# Notebook: variants of a 93-residue minibinder against a DUF7668 domain protein

The target is a DUF7668 domain-containing protein from an unclassified Pseudomonas; the sequence used here may be one domain of it. Everything below is computed, not measured: a structure prediction model supplies both the poses and the verdicts, and no assay has tested any of them.

Target sequence: MRVLPHEASKELLSIITLLTNGQYQKIESLTSKGGLTADEMCRAIDDYGQKLTTPTSEELNSSIDAIKINCSNKEAWSIQLPLWTEEEGESDLTLEVTVTLSNGDGIQIQIENIHIL

The site lies mostly on target strands, around Asp65 to Lys68, Ser78 to Pro82, Glu88 to Glu96 and Ile116, with nearby loops adding Met1, Asn70, Asp92 and Leu117. It mixes acidic side chains with exposed nonpolar ones.

Starting binder sequence: RRRRRRWLKSLPILIRLLRYSPSAPLQFLAEQLEPLAALLDRDRRNRRVVLKAFDVLFDRIRGTVAESDGVDPDDAEYILEQMERFRRDVRAA

Co-folded model of the target and the binder:
Amino acid sequence: MRVLPHEASKELLSIITLLTNGQYQKIESLTSKGGLTADEMCRAIDDYGQKLTTPTSEELNSSIDAIKINCSNKEAWSIQLPLWTEEEGESDLTLEVTVTLSNGDGIQIQIENIHIL
Amino acid sequence: RRRRRRWLKSLPILIRLLRYSPSAPLQFLAEQLEPLAALLDRDRRNRRVVLKAFDVLFDRIRGTVAESDGVDPDDAEYILEQMERFRRDVRAA
Repeated sequence: MRVLPHEASKELLSIITLLTNGQYQKIESLTSKGGLTADEMCRAIDDYGQKLTTPTSEELNSSIDAIKINCSNKEAWSIQLPLWTEEEGESDLTLEVTVTLSNGDGIQIQIENIHIL
Repeated sequence: RRRRRRWLKSLPILIRLLRYSPSAPLQFLAEQLEPLAALLDRDRRNRRVVLKAFDVLFDRIRGTVAESDGVDPDDAEYILEQMERFRRDVRAA
């Protein structure tokens, strides 16, 4: 599956903007428990050693790789997307998330990993 | 810090496609692919042996996709596309 709901793309762009600004604690508070902590996100980005930037919506949507999870009672996607940096533009540093859509509850995002792919 | 080769990107996508497939045989093949992908990335001296193992598993994936009624045709096409992309990129490397 390659089509992600527009609402999920907007939430992902919001998460990327927070990452760019170093607001890891806020990301942790907005995303599902069981994902990366603020310290883990900070360490992954610091270890990469480049300054994150926020892509345009068009750049984000063209770079997202979304796979629908076979889930009987919820709509969920496994998503990989590259992060952008000042030094490289589209980088090898990859954000992995799970996006879940629930009736009436909105979009839930779990930060699975930030690593080089 | 060493960057990964871009041709290895197709393997994580393929493994996720198989892992999240409703087909139990494809899920099992994802489990077999995971350690081979790690070896390919880490151990360049055994690259030829590991790539031959990929050829065997890719043939099994093709057969499973062709026989499975439970695999979405769009997912089947994407699985085959990632396998071809990997083969093409390995040949170019």

This is the first template. Its helix 1 does most of the work. Arg16 forms a salt bridge with target Asp65, packs against Ile67, Ser78 and Gln80, and hydrogen-bonds to Ser78 and Gln80. Pro12 rests on Leu117, Ile13 on Asp65, Leu17 on Ile67, and Tyr20 on Ile67, Ile69 and Ser78. From helix 4, Asp75 hydrogen-bonds to the backbone of Met1 and Tyr78 to Asp65. Each variant below is compared with the template current at that point.

1. With L8R and R16K installed together, the binder is predicted to prove inferior, and the template stays. Both positions are in helix 1. Leu8 has no steady target contact in the template, whereas Arg16 is its busiest residue. The model no longer places the variant reliably on the target, so there are no new contacts to read. Lysine keeps the positive charge at 16, while arginine puts a new charge at 8; this pair alone can't say which replacement matters.

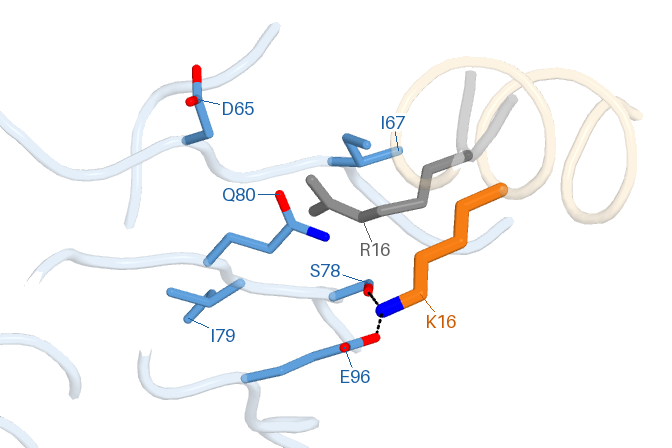
Close-up of R16K near target Asp65, Ile67, Ser78, Ile79, Gln80 and Glu96, with the old side chain gray, the new one orange and the target's residues blue. The close-ups each come from a single predicted structure, whose polar contacts are dashed; the text counts only contacts that most of the models share.

2. With the template as the baseline, R3G plus P22G is predicted to lower affinity for the target; the template is kept. Both residues sit in binder loops. Arg3 makes no steady contact and Pro22 only grazes target Asn70, so little direct contact is at stake. The variant's pose is nonetheless uncertain. Losing a positive charge near an acidic target may contribute, but the contacts don't explain the result, and the two replacements aren't separated.

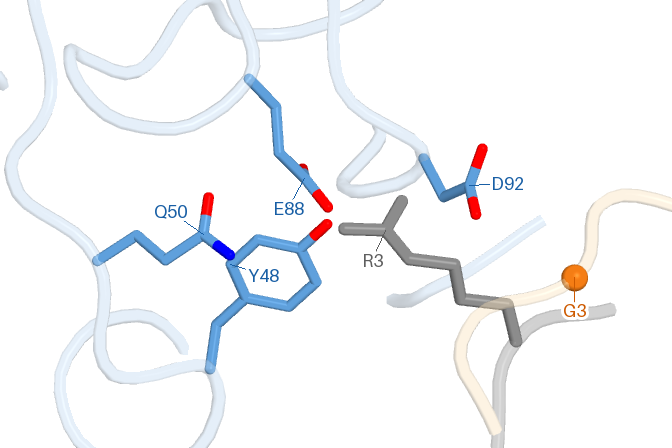
Close-up of R3G, laid onto the earlier design's pose, with target Tyr48, Gln50, Glu88 and Asp92.

3. The affinity of the L8R variant, set against the template, is predicted to come out behind, so the template stands. This is one half of the first variant, now tested alone: a nonpolar helix 1 side chain becomes a long, charged one. Leu8 had no steady contact to lose, and the model again gives no dependable pose. The likeliest reading is that a charge is poorly suited to a spot near nonpolar Ile116 and Leu117. L8R is enough by itself to give a worse result, so the first variant's failure need not involve R16K.

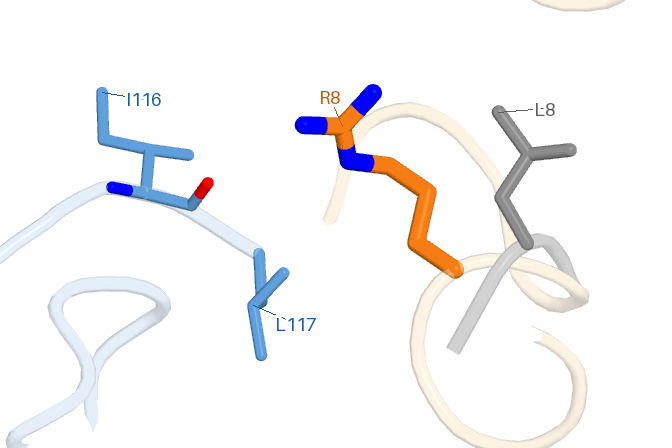
Close-up of L8R, laid onto the earlier design's pose, with target Ile116 and Leu117.

4. I13M with E81F may render the binder, relative to the template, less potent at binding the target, by the model's estimate. Neither replacement is carried forward. Ile13, in helix 1, packs against target Asp65; Glu81, in helix 4, has no steady contact. The variant has no trustworthy pose. Methionine is nonpolar like isoleucine but more flexible, and phenylalanine swaps a negative charge for an aromatic ring. Either could be responsible, and the pair doesn't show which.

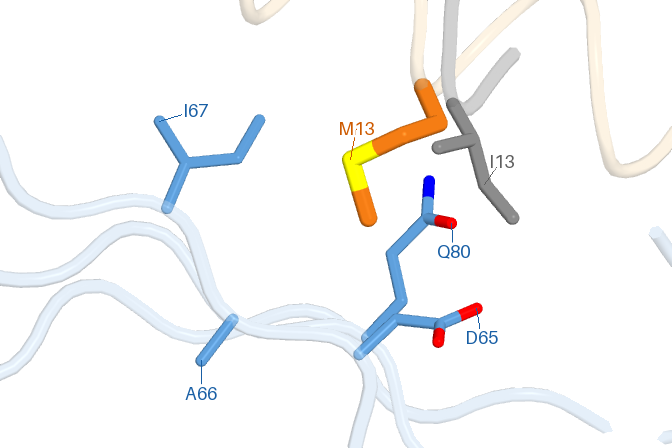
Close-up of I13M with target Asp65, Ala66, Ile67 and Gln80.

5. With K9R and P12S installed, the binder is predicted to prove far superior, and this variant becomes the template. Both positions are in helix 1. Lys9 had no steady contact; Arg9 hydrogen-bonds to the backbone of target Ser63. Pro12 packed on Leu117; Ser12 keeps that contact and adds a hydrogen bond to Gln80. Leu8, unchanged, now packs on Leu117 as well. A plausible reason is that both new side chains can hydrogen-bond to polar parts of the site, though the gain can't be divided between them.

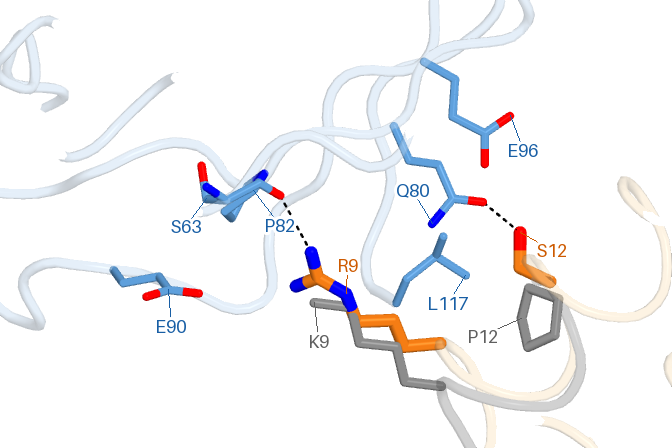
Close-up of K9R and P12S with target Ser63, Gln80, Pro82, Glu90, Glu96 and Leu117.

6. With the template as the baseline, Y78R is predicted to raise affinity for the target, and it is carried forward. In helix 4, Tyr78 made one hydrogen bond to target Asp65. Arg78 forms a salt bridge with that same aspartate and a hydrogen bond to the backbone of Ala66. Arg9 also picks up a hydrogen bond to Thr94. The simplest inference is charge: a positive side chain suits Asp65 better than a neutral one.

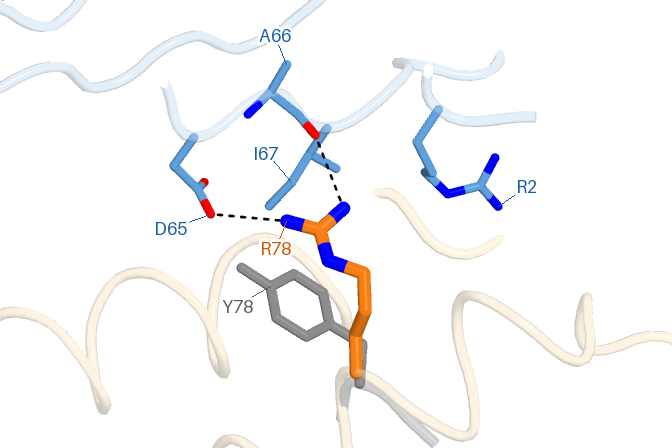
Close-up of Y78R with target Arg2, Asp65, Ala66 and Ile67.

7. The affinity of the L8Y variant, set against the template, is predicted to come out far behind; the template remains. Leu8 now packs on target Leu117, but Tyr8 makes only slight contact there. The change also reaches the binder's N-terminal loop, where Arg4 loses its salt bridge with Glu88, its hydrogen bond to the backbone of Glu90 and its packing on Ser91. Tyrosine is larger and more polar than leucine, and probably fits less well against Leu117.

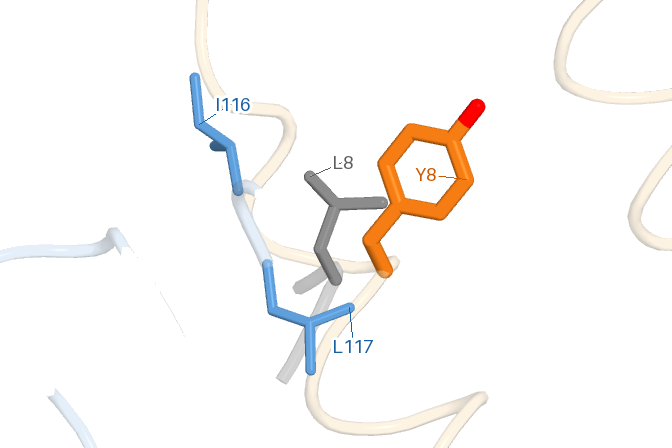
Close-up of L8Y with target Ile116 and Leu117.

8. D41K may render the binder, relative to the template, more potent at binding the target, according to the prediction, and it joins the template. Position 41 is in helix 2 and touches nothing on the target, either as aspartate or as lysine. The one listed change is a loss, Arg9's hydrogen bond to Thr94, so the contacts don't account for the gain. The target carries more acidic than basic residues, so exchanging a negative charge for a positive one may help at a distance, but that is only a guess.

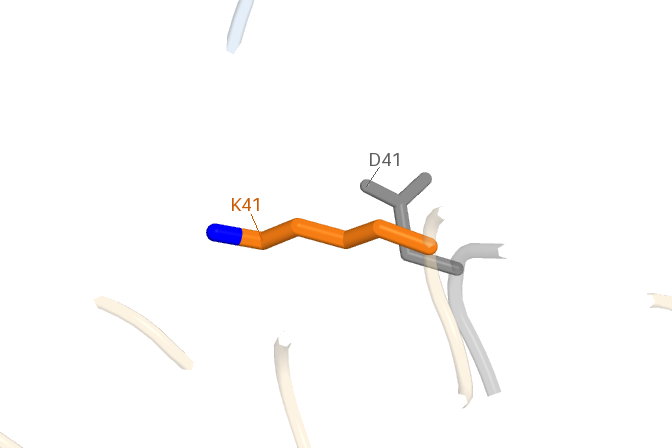
Close-up of D41K, with no target residue close enough to be drawn.

9. With L18A installed, the binder is predicted to prove about equivalent, and the template is left unchanged. Leu18 is in helix 1 but makes no steady target contact, and neither does Ala18. Removing most of a nonpolar side chain here costs the interface nothing visible, which fits the even result.

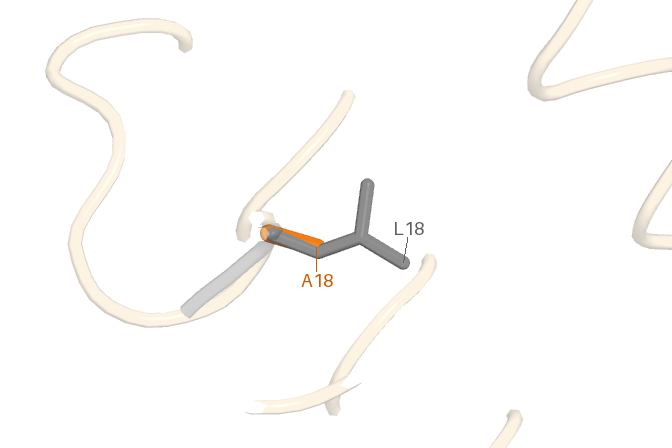
Close-up of L18A, with no target residue close enough to be drawn.

10. With the template as the baseline, R16K plus L17F is predicted to lower affinity for the target by a large margin. The template stays. In this template Arg16 packs on target Ile67, Ser78 and Gln80 and hydrogen-bonds to Ser78 and Gln80, while its neighbor Leu17 packs on Ile67. The variant has no reliable pose, so all of this is in doubt. Lysine keeps the charge and phenylalanine adds bulk; the pair doesn't tell them apart.

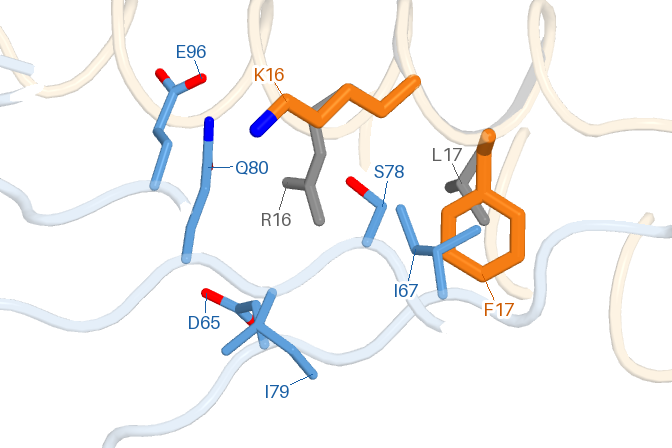
Close-up of R16K and L17F, laid onto the earlier design's pose, with target Asp65, Ile67, Ser78, Ile79, Gln80 and Glu96.

11. The affinity of the L17F variant, set against the template, is predicted to come out behind, and the template holds. Phe17 still packs on target Ile67, as Leu17 did. The losses are at its neighbors: Tyr20 no longer packs on Ile67, and Arg78 drops its hydrogen bond to the backbone of Ala66. The bulkier aromatic ring probably crowds a spot that leucine fills well. L17F alone is therefore unfavorable, though the drop is smaller than that of the preceding pair.

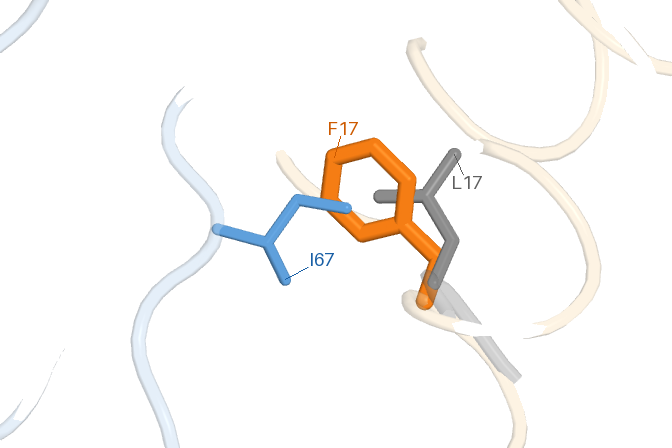
Close-up of L17F with target Ile67.

12. R4Q with R16Y may render the binder, relative to the template, far less potent at binding the target, as modelled. Neither is kept. Arg4, in the N-terminal loop, forms a salt bridge with target Glu88, hydrogen-bonds to the backbone of Glu90 and packs on Ser91 and Asp92. Arg16 holds Ile67, Ser78 and Gln80. The variant can't be placed with confidence. Both replacements remove a positive charge facing an acidic site, a likely cause, but their shares are unknown.

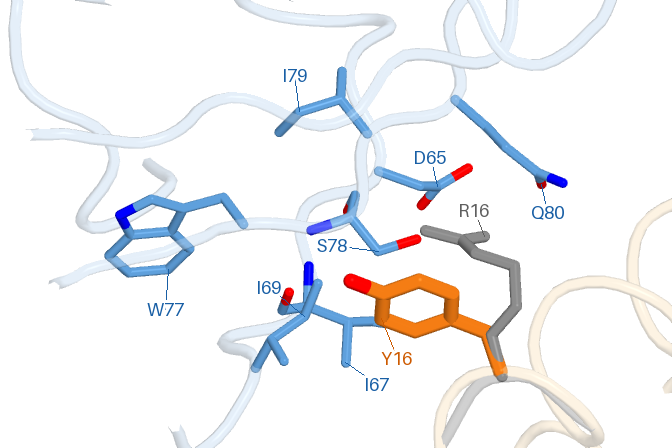
Close-up of R16Y, laid onto the earlier design's pose, with target Asp65, Ile67, Ile69, Trp77, Ser78, Ile79 and Gln80.

13. With L8R and F28P installed, the binder is predicted to prove inferior, so the template stands. This time Arg8 still packs on target Leu117, Arg9 joins it there, and Lys41 gains a hydrogen bond to the backbone of Leu117. Against that, Arg4 loses its salt bridge with Glu88. Phe28, in helix 2, has no steady contact before or after replacement. Arg8 may compete with the nearby arginines for acidic partners, but the part played by F28P is unresolved.

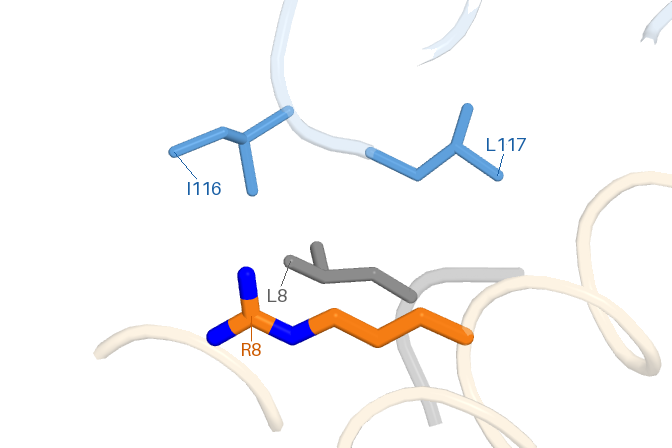
Close-up of L8R with target Ile116 and Leu117.

14. With the template as the baseline, L17H plus Y20I is predicted to lower affinity for the target by a large margin, and the template is retained. Leu17 packs on target Ile67. Tyr20 packs on Ile67, Ile69 and Ser78, and its backbone hydrogen-bonds to Asn70. With both replaced, no dependable pose remains. Histidine is more polar than leucine and isoleucine lacks tyrosine's aromatic ring, so both may weaken this nonpolar patch; the pair leaves their separate effects open.

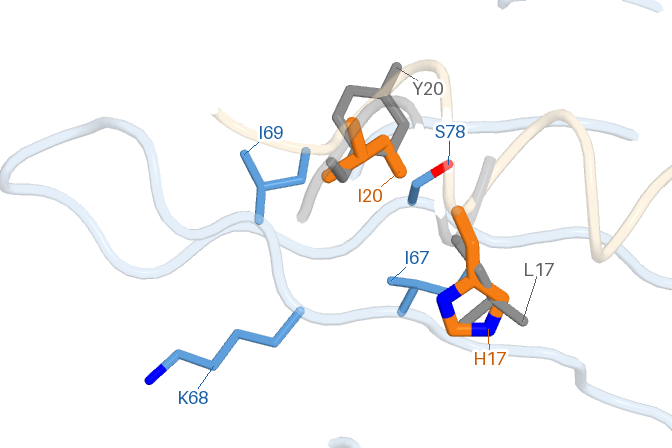
Close-up of L17H and Y20I with target Ile67, Lys68, Ile69 and Ser78.

15. The affinity of the R2K plus S21A variant, set against the template, is predicted to come out behind; neither replacement is adopted. In the N-terminal loop, the binder's Arg2 forms a salt bridge with target Asp92 and packs on Ile116, while Lys2 holds no steady contact. Ser21 only brushes Asn70, and Ala21 not even that. Binder Asp72 and Asp75 gain salt bridges with the target's own Arg2, without rescuing the result. Lysine keeps the charge, so charge alone seems insufficient at position 2, although S21A may contribute.

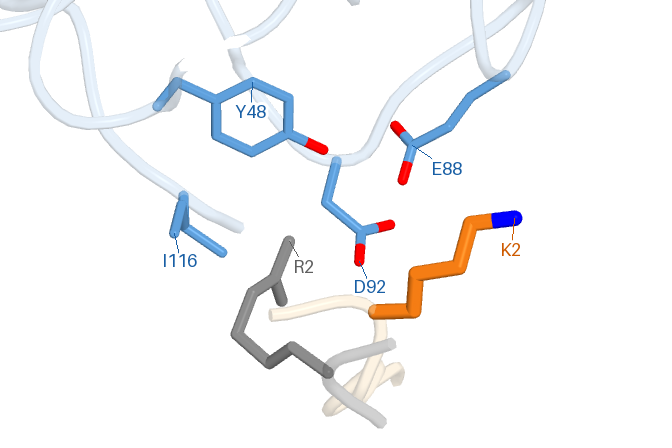
Close-up of R2K with target Tyr48, Glu88, Asp92 and Ile116.

16. L17M may render the binder, relative to the template, far less potent at binding the target, on the model's reckoning. The template is unchanged. Met17 still packs on target Ile67, and Lys41 newly packs on Leu117. Yet Arg4 loses its salt bridge with Glu88 and its packing on Ser91, and Arg78 loses its hydrogen bond to the backbone of Ala66. Methionine is nonpolar too, so polarity isn't the issue; its different shape and greater flexibility may disturb the surrounding fit.

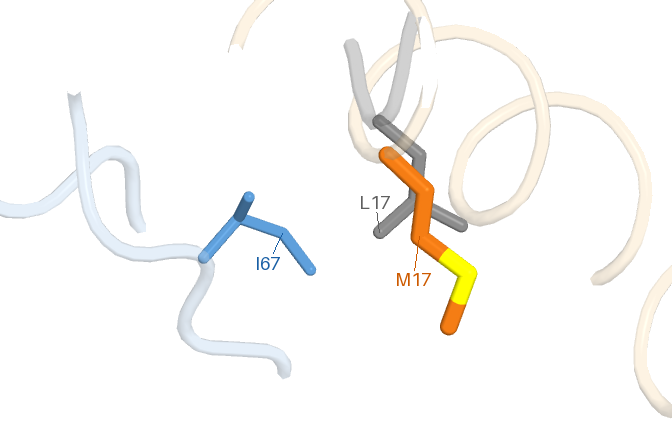
Close-up of L17M with target Ile67.

17. With E34R installed, the binder is predicted to prove about equivalent, and the template is not changed. Position 34, in helix 2, has no steady target contact as glutamate or as arginine. As with D41K, a negative charge becomes a positive one, but here without a predicted gain. Extra positive charge away from the interface is evidently no general remedy.

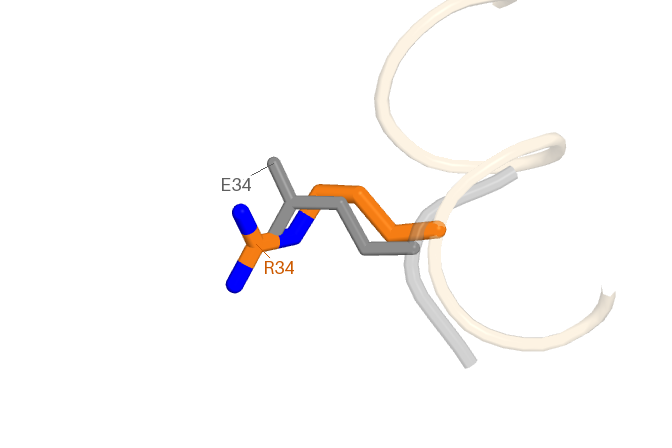
Close-up of E34R, with no target residue close enough to be drawn.

18. With the template as the baseline, R16K plus R45G is predicted to raise affinity for the target, and both are carried forward. Lys16 keeps its packing on target Ile67 and Gln80 and its hydrogen bonds to Ser78 and Gln80. It gives up the packing on Ser78 and the hydrogen bond to that residue's backbone, but gains a salt bridge with Glu96. That new charge pairing may explain the improvement. Arg45, in a loop, touches nothing before or after, and its share can't be isolated.

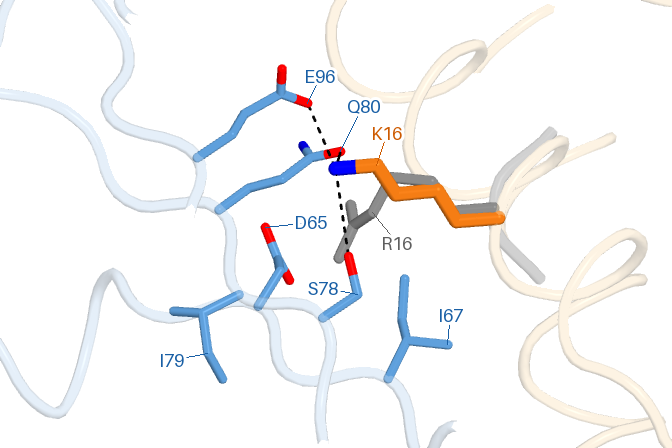
Close-up of R16K with target Asp65, Ile67, Ser78, Ile79, Gln80 and Glu96.

The last variant is the overall best. It carries K9R, P12S, R16K, D41K, R45G and Y78R, and is predicted to bind far better than the starting design.

Final binder sequence: RRRRRRWLRSLSILIKLLRYSPSAPLQFLAEQLEPLAALLKRDRGNRRVVLKAFDVLFDRIRGTVAESDGVDPDDAERILEQMERFRRDVRAA

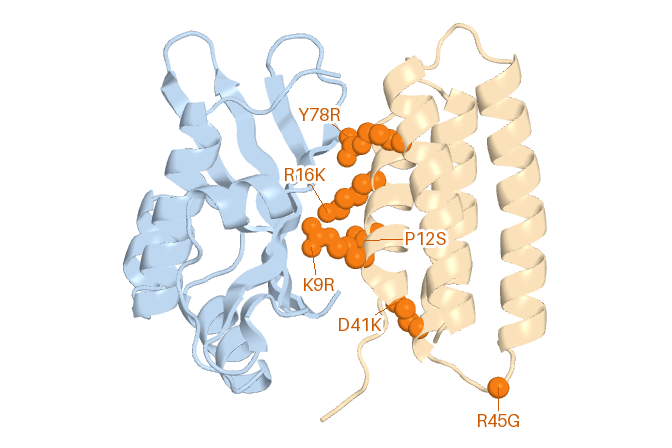
The whole final complex, with the target pale blue, the binder pale orange and the side chains that differ from the start shown as orange spheres.

What this target wants from a binder, as far as the predictions go, is a nonpolar strip on helix 1 framed by positive charge. Position 17 favors leucine: phenylalanine and methionine both fall behind on their own, even though they still reach Ile67. Position 8 favors leucine against Leu117, since tyrosine and arginine each do worse alone. Tyr20 covers Ile67 and Ile69 and looks worth keeping, though its only replacement came alongside L17H.

Around that strip, the predictions favor basic side chains that meet the target's acids. Arg78 is the clearest case, improving on tyrosine by itself. In the final model, binder Arg1 and Arg4 pair with Glu88, Arg2 with Asp92, Arg9 with Asp65 and Lys16 with Glu96. Arginine appears preferable to lysine at position 2, with some doubt because S21A came with it. Position 16 accepts lysine in the best design, but the same replacement sits in two losing pairs, so its value may depend on its companions. Ser12 adds a hydrogen bond to Gln80 and is favored together with Arg9, not proven separately.

What to avoid, on this evidence, is charge or extra bulk at position 8, any of the tested substitutes for Leu17, and giving up the arginines of the N-terminal loop. Away from the interface, effects are harder to foresee: D41K helps without touching the target, while E34R and L18A change little.